The surface this binder covers is a patch of loops and helices on a DUF72 domain-containing protein from Fructilactobacillus, where aromatic side chains lie among polar and charged ones. The binder is a 65-residue helical minibinder. All structures here are predicted, and the binding outcomes are computed from them rather than measured.

Target sequence: MIKIGLATWTDHPYLSEQHKPKITLPEYTDFFPIVEVDSPFYAIPKVEWVQKWVSDVPDDFQFIVKANSKMTKTPMQNQLELSDEELEKLFVRFKEAFQQMIDTGKLASFLFQFPPSFACNQTNIQYLRQIRQWMGKLPLSIEFRNSSWAGPEIGKDAADFLSSLKMTEVVVDEPHQLYNGVPFAPVITNRNFVYLRLHGQNEAAWAKGTRERYRYRYSKLELERIAKVAVELSQSADEVAIIFNNNTGKAAAKNAIQLQEILHLKGNQQAAMQLDLF

Starting binder sequence: MSKKDEVREFMEIFEIFIDPEDVEEFVNAFERYGKLDLLKSPEDIMSFYSFYADDPEKFEKFLKK

A model of the two together, with the target as the first chain:
Amino acid sequence: MIKIGLATWTDHPYLSEQHKPKITLPEYTDFFPIVEVDSPFYAIPKVEWVQKWVSDVPDDFQFIVKANSKMTKTPMQNQLELSDEELEKLFVRFKEAFQQMIDTGKLASFLFQFPPSFACNQTNIQYLRQIRQWMGKLPLSIEFRNSSWAGPEIGKDAADFLSSLKMTEVVVDEPHQLYNGVPFAPVITNRNFVYLRLHGQNEAAWAKGTRERYRYRYSKLELERIAKVAVELSQSADEVAIIFNNNTGKAAAKNAIQLQEILHLKGNQQAAMQLDLF
Amino acid sequence: MSKKDEVREFMEIFEIFIDPEDVEEFVNAFERYGKLDLLKSPEDIMSFYSFYADDPEKFEKFLKK
Repeated sequence: MIKIGLATWTDHPYLSEQHKPKITLPEYTDFFPIVEVDSPFYAIPKVEWVQKWVSDVPDDFQFIVKANSKMTKTPMQNQLELSDEELEKLFVRFKEAFQQMIDTGKLASFLFQFPPSFACNQTNIQYLRQIRQWMGKLPLSIEFRNSSWAGPEIGKDAADFLSSLKMTEVVVDEPHQLYNGVPFAPVITNRNFVYLRLHGQNEAAWAKGTRERYRYRYSKLELERIAKVAVELSQSADEVAIIFNNNTGKAAAKNAIQLQEILHLKGNQQAAMQLDLF
Repeated sequence: MSKKDEVREFMEIFEIFIDPEDVEEFVNAFERYGKLDLLKSPEDIMSFYSFYADDPEKFEKFLKK
């Protein structure tokens, strides 16, 4: 099954007839069956906010939840340093915040997006094992931004390692001419869940580390190539999630709808309109 | 539009987890100590909000300096 969605539900004026700047979660679910929630990267949400998100969506709707920046060791200005004990407690608090989402079957995966400084070495390999231990059997997806995890020899070993931990290796579409990106390399490390994140190919802005890196509009030809890859992956995996993160210029929602059309996927709104005909 | 209004407008895009009262406390803390100019970019806003959410007392002491 192929599911298409966006990073965040709010910043997609294309989904509104009036192009209002903020879309509600119920409105989002009319267009897409899955969303990536990115705000937990900055602060763990209150339990009642997660409970409201779960209540606002259909029973079969899915969330991908981005891990907190401290959990991925992503540097942030004025960030508190955590001991190993404090970090373990943070993982407990993070899981507790999302417990109802887990219990209702609406959690597709936790996304651990690592910074470019997270290179392939023994320390970071051990940290991935620690994440598996602290998260138990929960579904995990790993996104690398350092090219040391990629390449003809190391890339296979990294994929085999993530498979051994039952972790999905996120397939990214991003610039990769510098050390701070990885090539588009479709791989299945977890047959239950395959995860494509589409950042765009804005090479000029990629190295700057700002939101400008995500200013990109996919062409129809590019979307047709992605559709072909998604169909091939779906033959060997239970689910293929495709998340558009190319939203600095607000192109993500339009590109996602175009990919749904290319793949002949129905949005929730189309299903509702068909029911109204009777 | 005031600087406070710009910060609020940006944070509304990320409101999926942000309590409106916490947003006001956060923004008002910067104004109280004359530090709104530290909020130069969306990245600054979210980084400082992460700090505020982690430890409001230490955050307030930081702004006093």

Each variant is made from the working design, meaning the best so far, and compared with it. Substitutions are always in the binder.

Q: Ile13, in binder helix 1, rests against target Asp11 and makes a backbone hydrogen bond to target Thr10. Glu15, in the following binder loop, has no steady partner. What are I13F and E15R together likely to do to binding?

A: Likely diminish it greatly. The variant has no reliable modelled pose, so there are no new contacts to read. A phenyl ring may be too bulky at position 13, but the charge reversal at 15 could also be responsible.

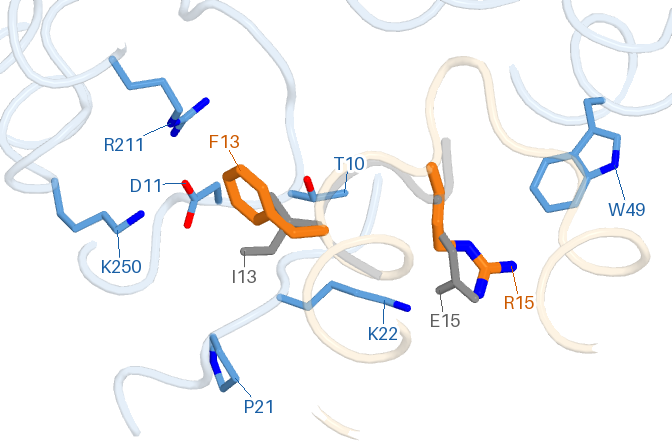
I13F and E15R laid onto the earlier pose near target Thr10, Asp11 and Lys22, with old side chains gray, new ones orange and target residues blue. Dashes in these pictures mark polar contacts in a single prediction; the text follows the consensus of the predictions, so the two can differ.

Q: In binder helix 3, Glu43 grazes target Thr210 and Arg211, while Phe51 lies against target Asn78. In terms of binding, is the E43R and F51Y variant an improvement or a regression?

A: A predicted regression, with no dependable pose. Arginine might be repelled by target Arg211, or the tyrosine hydroxyl might fit poorly beside Asn78.

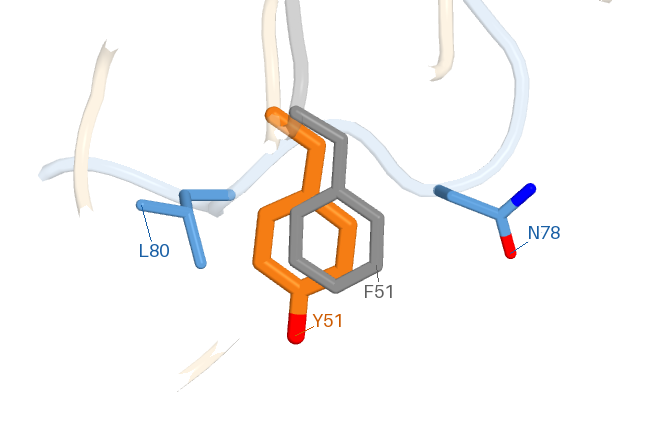
F51Y beside target Asn78 and Leu80.

Q: Binder loop residue Phe17 sits against target Ser39, Pro45 and Trp53, and Asp55, in a later binder loop, just reaches target Leu80. Is the F17I and D55W variant expected to bind less well than the working design?

A: Yes, much weaker binding is predicted, and the variant's placement is uncertain. Isoleucine branches near the backbone and may constrain the loop, while tryptophan adds considerable bulk. Neither effect is isolated.

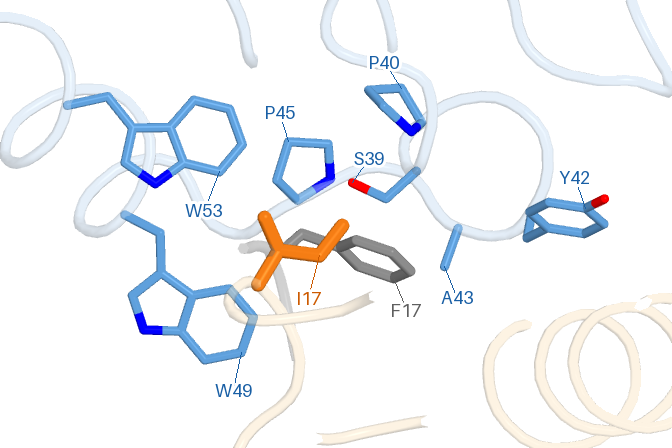
F17I among target Ser39, Pro45, Trp49 and Trp53.

Q: Binder Phe17 meets target Ser39, Pro45 and Trp53, and Met46 of binder helix 3 leans on target Tyr42. Could you advise me whether F17E with M46E is expected to weaken or strengthen the binder's grip?

A: It is predicted to weaken it severely, and no trustworthy pose emerges. Both substitutions bring a carboxylate to largely nonpolar surface, where shedding its water would probably be costly.

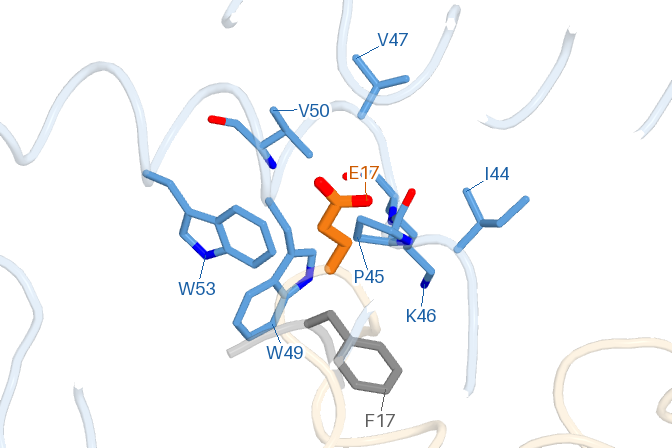
F17E laid onto the earlier pose, near target Pro45, Lys46, Trp49 and Trp53.

Q: Binder loop residue Ile16 brushes target Thr10, Ser39 and Trp49, and Ser47 of binder helix 3 hydrogen-bonds to the backbone of target Gln77. What are I16D and S47D likely to do to binding?

A: Likely diminish it sharply. The complex cannot be modelled with confidence. Aspartate may suit the aromatic surroundings of position 16 poorly, and at 47 it cannot donate a hydrogen bond as the serine hydroxyl can.

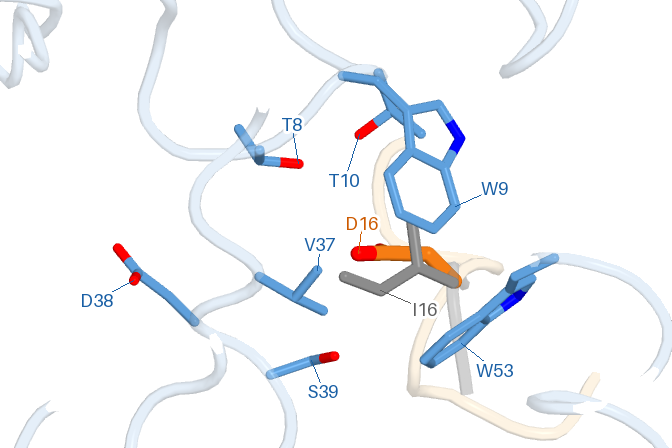
I16D near target Trp9, Thr10, Ser39 and Trp53.

Q: Glu15 in the binder loop makes no lasting contact with the target. For binding, is E15V an improvement or a regression over the working design?

A: A predicted improvement, and E15V is carried forward. Val15 makes a backbone hydrogen bond to target Ser39, and its neighbours engage too: Phe14 meets target Asp11, Ile16 meets target Thr10, and Phe17 gains a backbone hydrogen bond to target Trp49. Since the gains involve backbone and neighbours, valine probably helps by changing how the loop sits.

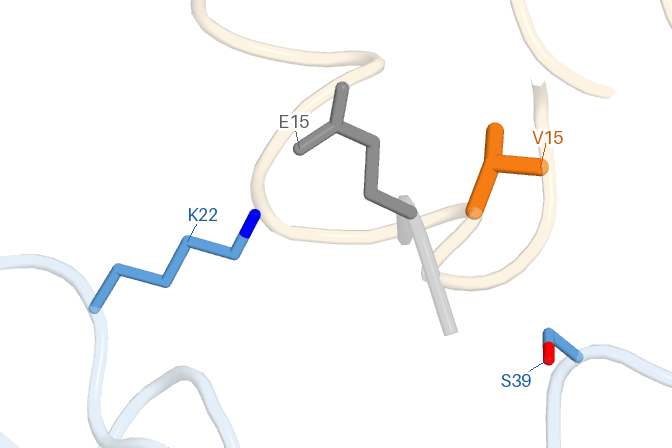
E15V with target Lys22 and Ser39.

Q: Asp22, in binder helix 2, now only skims target Lys46. Would the D22L variant be expected to bind less well?

A: Yes, weaker binding is predicted. Leu22 finds no steady partner, binder Phe14 loses target Asp11, and binder Phe17 loses target Pro40 and Ala43. A hydrophobic side chain here may shift the nearby loop while offering the lysine no polar interaction.

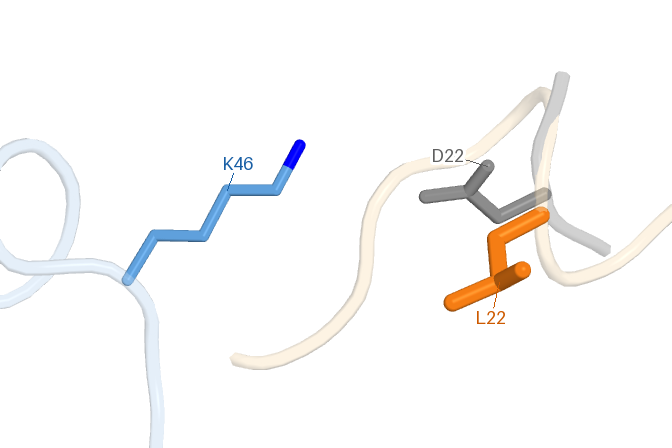
D22L beside target Lys46.

Q: Phe62, in binder helix 4, lies against target Asn78. Could you tell me whether F62P is expected to weaken or strengthen the grip?

A: It weakens the predicted grip greatly, leaving no reliable pose. Proline removes the aromatic contact and lacks the backbone NH that a helix uses, so the binder's own fold may suffer.

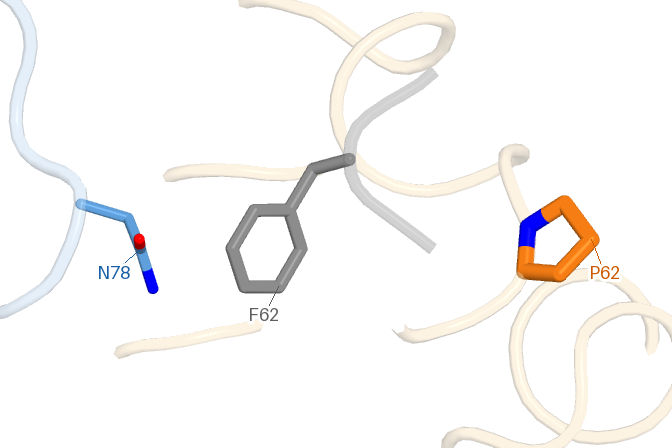
F62P laid onto the earlier pose beside target Asn78.

Q: Phe14, at the end of binder helix 1, rests on target Asp11. What's F14D likely to do to binding?

A: Likely diminish it. Asp14 puts its negative charge close to that of target Asp11, so repulsion plausibly replaces a useful contact. Binder Phe17 also parts from target Pro40, and binder Asp54 from target Leu80.

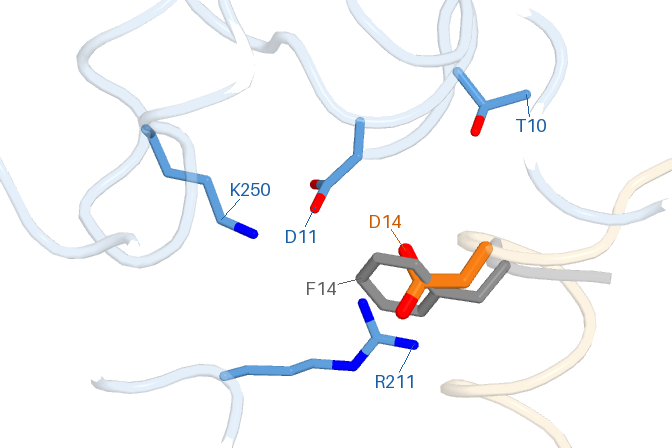
F14D near target Thr10, Asp11, Arg211 and Lys250.

Q: Binder Phe51 contacts target Asn78, and Lys58 of binder helix 4 lies along target Leu80. Is F51N with K58Y an improvement or a regression in binding?

A: A large predicted regression, without a dependable pose. Asparagine gives up the ring's broad surface, and tyrosine may not fit where the flexible lysine does. Either could account for the loss.

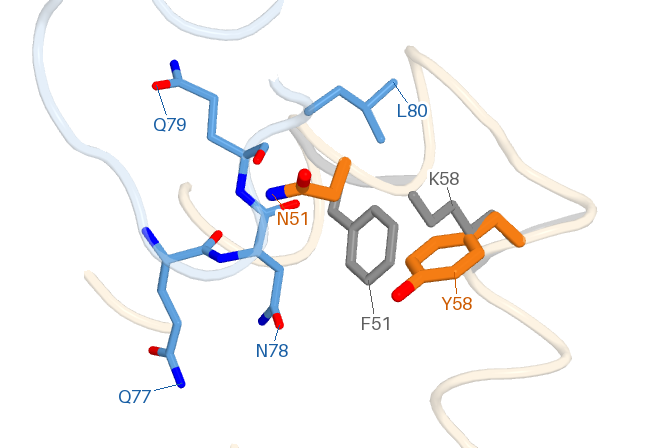
F51N and K58Y laid onto the earlier pose along target Gln77 to Leu80.

Q: Binder Phe17 now touches target Ser39, Pro40, Ala43, Pro45, Trp49 and Trp53, with a backbone hydrogen bond to Trp49. Would the F17G variant be expected to bind less well?

A: No, better binding is predicted, and F17G joins the working design. Gly17 only grazes the two tryptophans, and binder Asp54 loses target Leu80. However, binder Ile16 gains a backbone hydrogen bond to target Ser39, binder Ile18 settles on target Trp49, and binder Asp22 forms a salt bridge with target Lys46. Glycine's small size and backbone freedom may let the loop fit better overall.

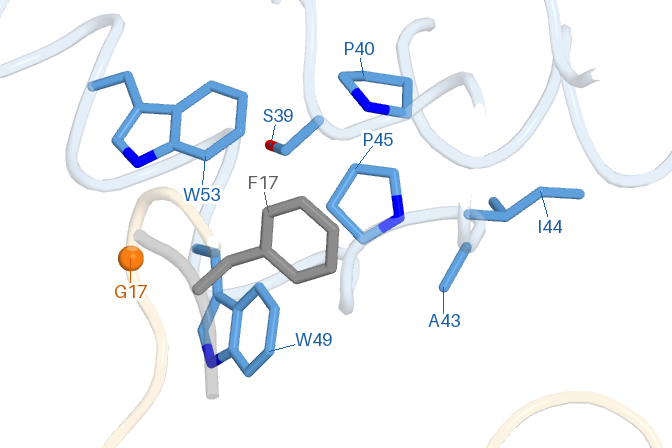
F17G among target Ser39, Pro45, Trp49 and Trp53.

Q: Ala53, in binder helix 3, lightly contacts target Ala43. Could you advise me whether A53Q weakens or strengthens the predicted grip?

A: It is expected to weaken it greatly. With no reliable pose, contacts cannot explain this, though there may be too little room for glutamine where the helix passes the target.

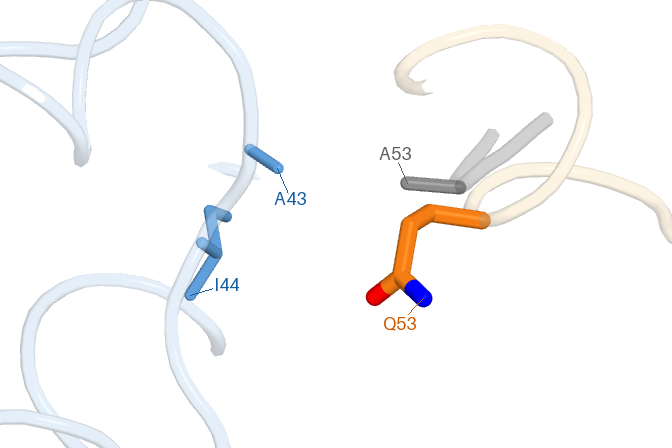
A53Q beside target Ala43 and Ile44.

Q: In the binder loop, Gly17 brushes target Trp49 and Trp53, and Asp19 just reaches Trp49. What are G17Q and D19E likely to do to binding?

A: Likely diminish it greatly. Gln17 lies against target Trp49 and Glu19 still only grazes it. Binder Ile16 loses both its hydrogen bond and its packing with target Ser39, and binder Phe14 loses target Arg211. Restoring a side chain at 17 may displace the loop, although D19E could contribute.

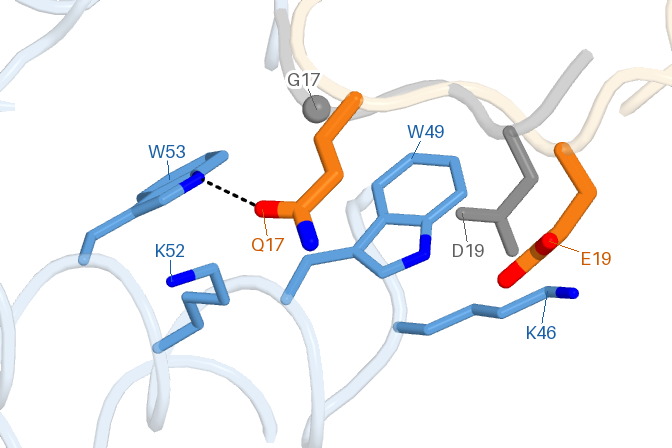
G17Q and D19E near target Lys46, Trp49, Lys52 and Trp53.

Q: Binder Val15 now makes only glancing contact with target Ser39, while binder Asp22 holds its salt bridge to target Lys46. In terms of binding, is V15L with D22N an improvement or a regression?

A: A predicted improvement, and both are kept. Leu15 reaches target Tyr42, whereas Asn22 has no steady partner. Target Lys46 instead makes a backbone-to-backbone hydrogen bond with binder Gly17 and contacts binder Asp19, which also hydrogen-bonds to target Trp49. Binder Ile16 loses its packing against target Thr10 and Ser39, and binder Ile18 leaves Trp49. Leucine's longer reach and the rearranged loop may outweigh these losses, but neither substitution can be credited alone.

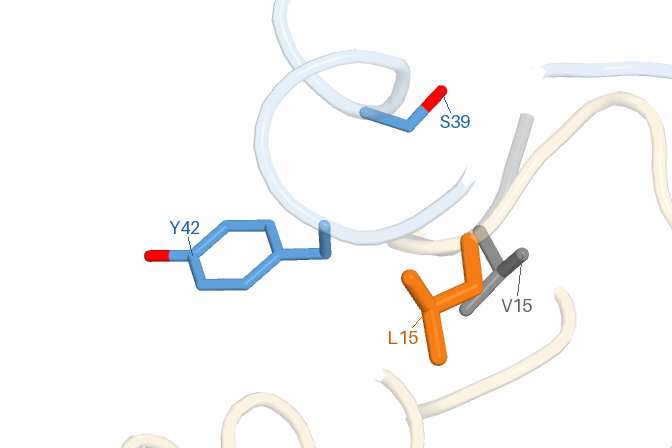
V15L beside target Ser39 and Tyr42.

That variant is the best overall. It differs from the start by E15L, F17G and D22N, and is predicted to bind far better, with a confidently modelled interface.

Final binder sequence: MSKKDEVREFMEIFLIGIDPENVEEFVNAFERYGKLDLLKSPEDIMSFYSFYADDPEKFEKFLKK

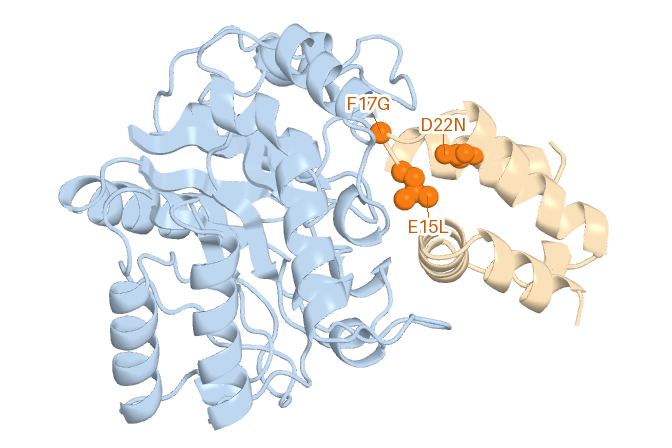
The whole final complex, with the target pale blue, the binder pale orange and the side chains that differ from the start as orange spheres.

Q: What does this target want from a binder?

A: The predictions favor a hydrophobic stretch that also offers backbone hydrogen bonds. Binder Ile13 and Phe14 cover target Asp11, binder Leu15 meets target Tyr42, and binder Ile16 lies against target Trp9 and Trp53 while bonding to Ser39. Glycine is favored at binder position 17, even over a ring with extensive contacts. Nearby, binder Asp19 forms a salt bridge with target Lys46, and position 22 fares better polar than as leucine, though it need not be charged.

Binder helix 3 carries much of the remaining modelled interface. Its nonpolar or aromatic Met46, Tyr49 and Phe51 meet target Tyr42, Ala43 and Asn78 respectively. Its small, polar Ser47 and Ser50 bond to the target backbone, and its Asp54 pairs with target Lys70.

Single substitutions argue against aspartate at binder position 14, leucine at 22, glutamine at 53 and proline at 62. The predictions also disfavor acidic residues at 16, 17, 46 and 47 and the replacements tried for Ile13 and Phe51, though that evidence comes only from paired substitutions.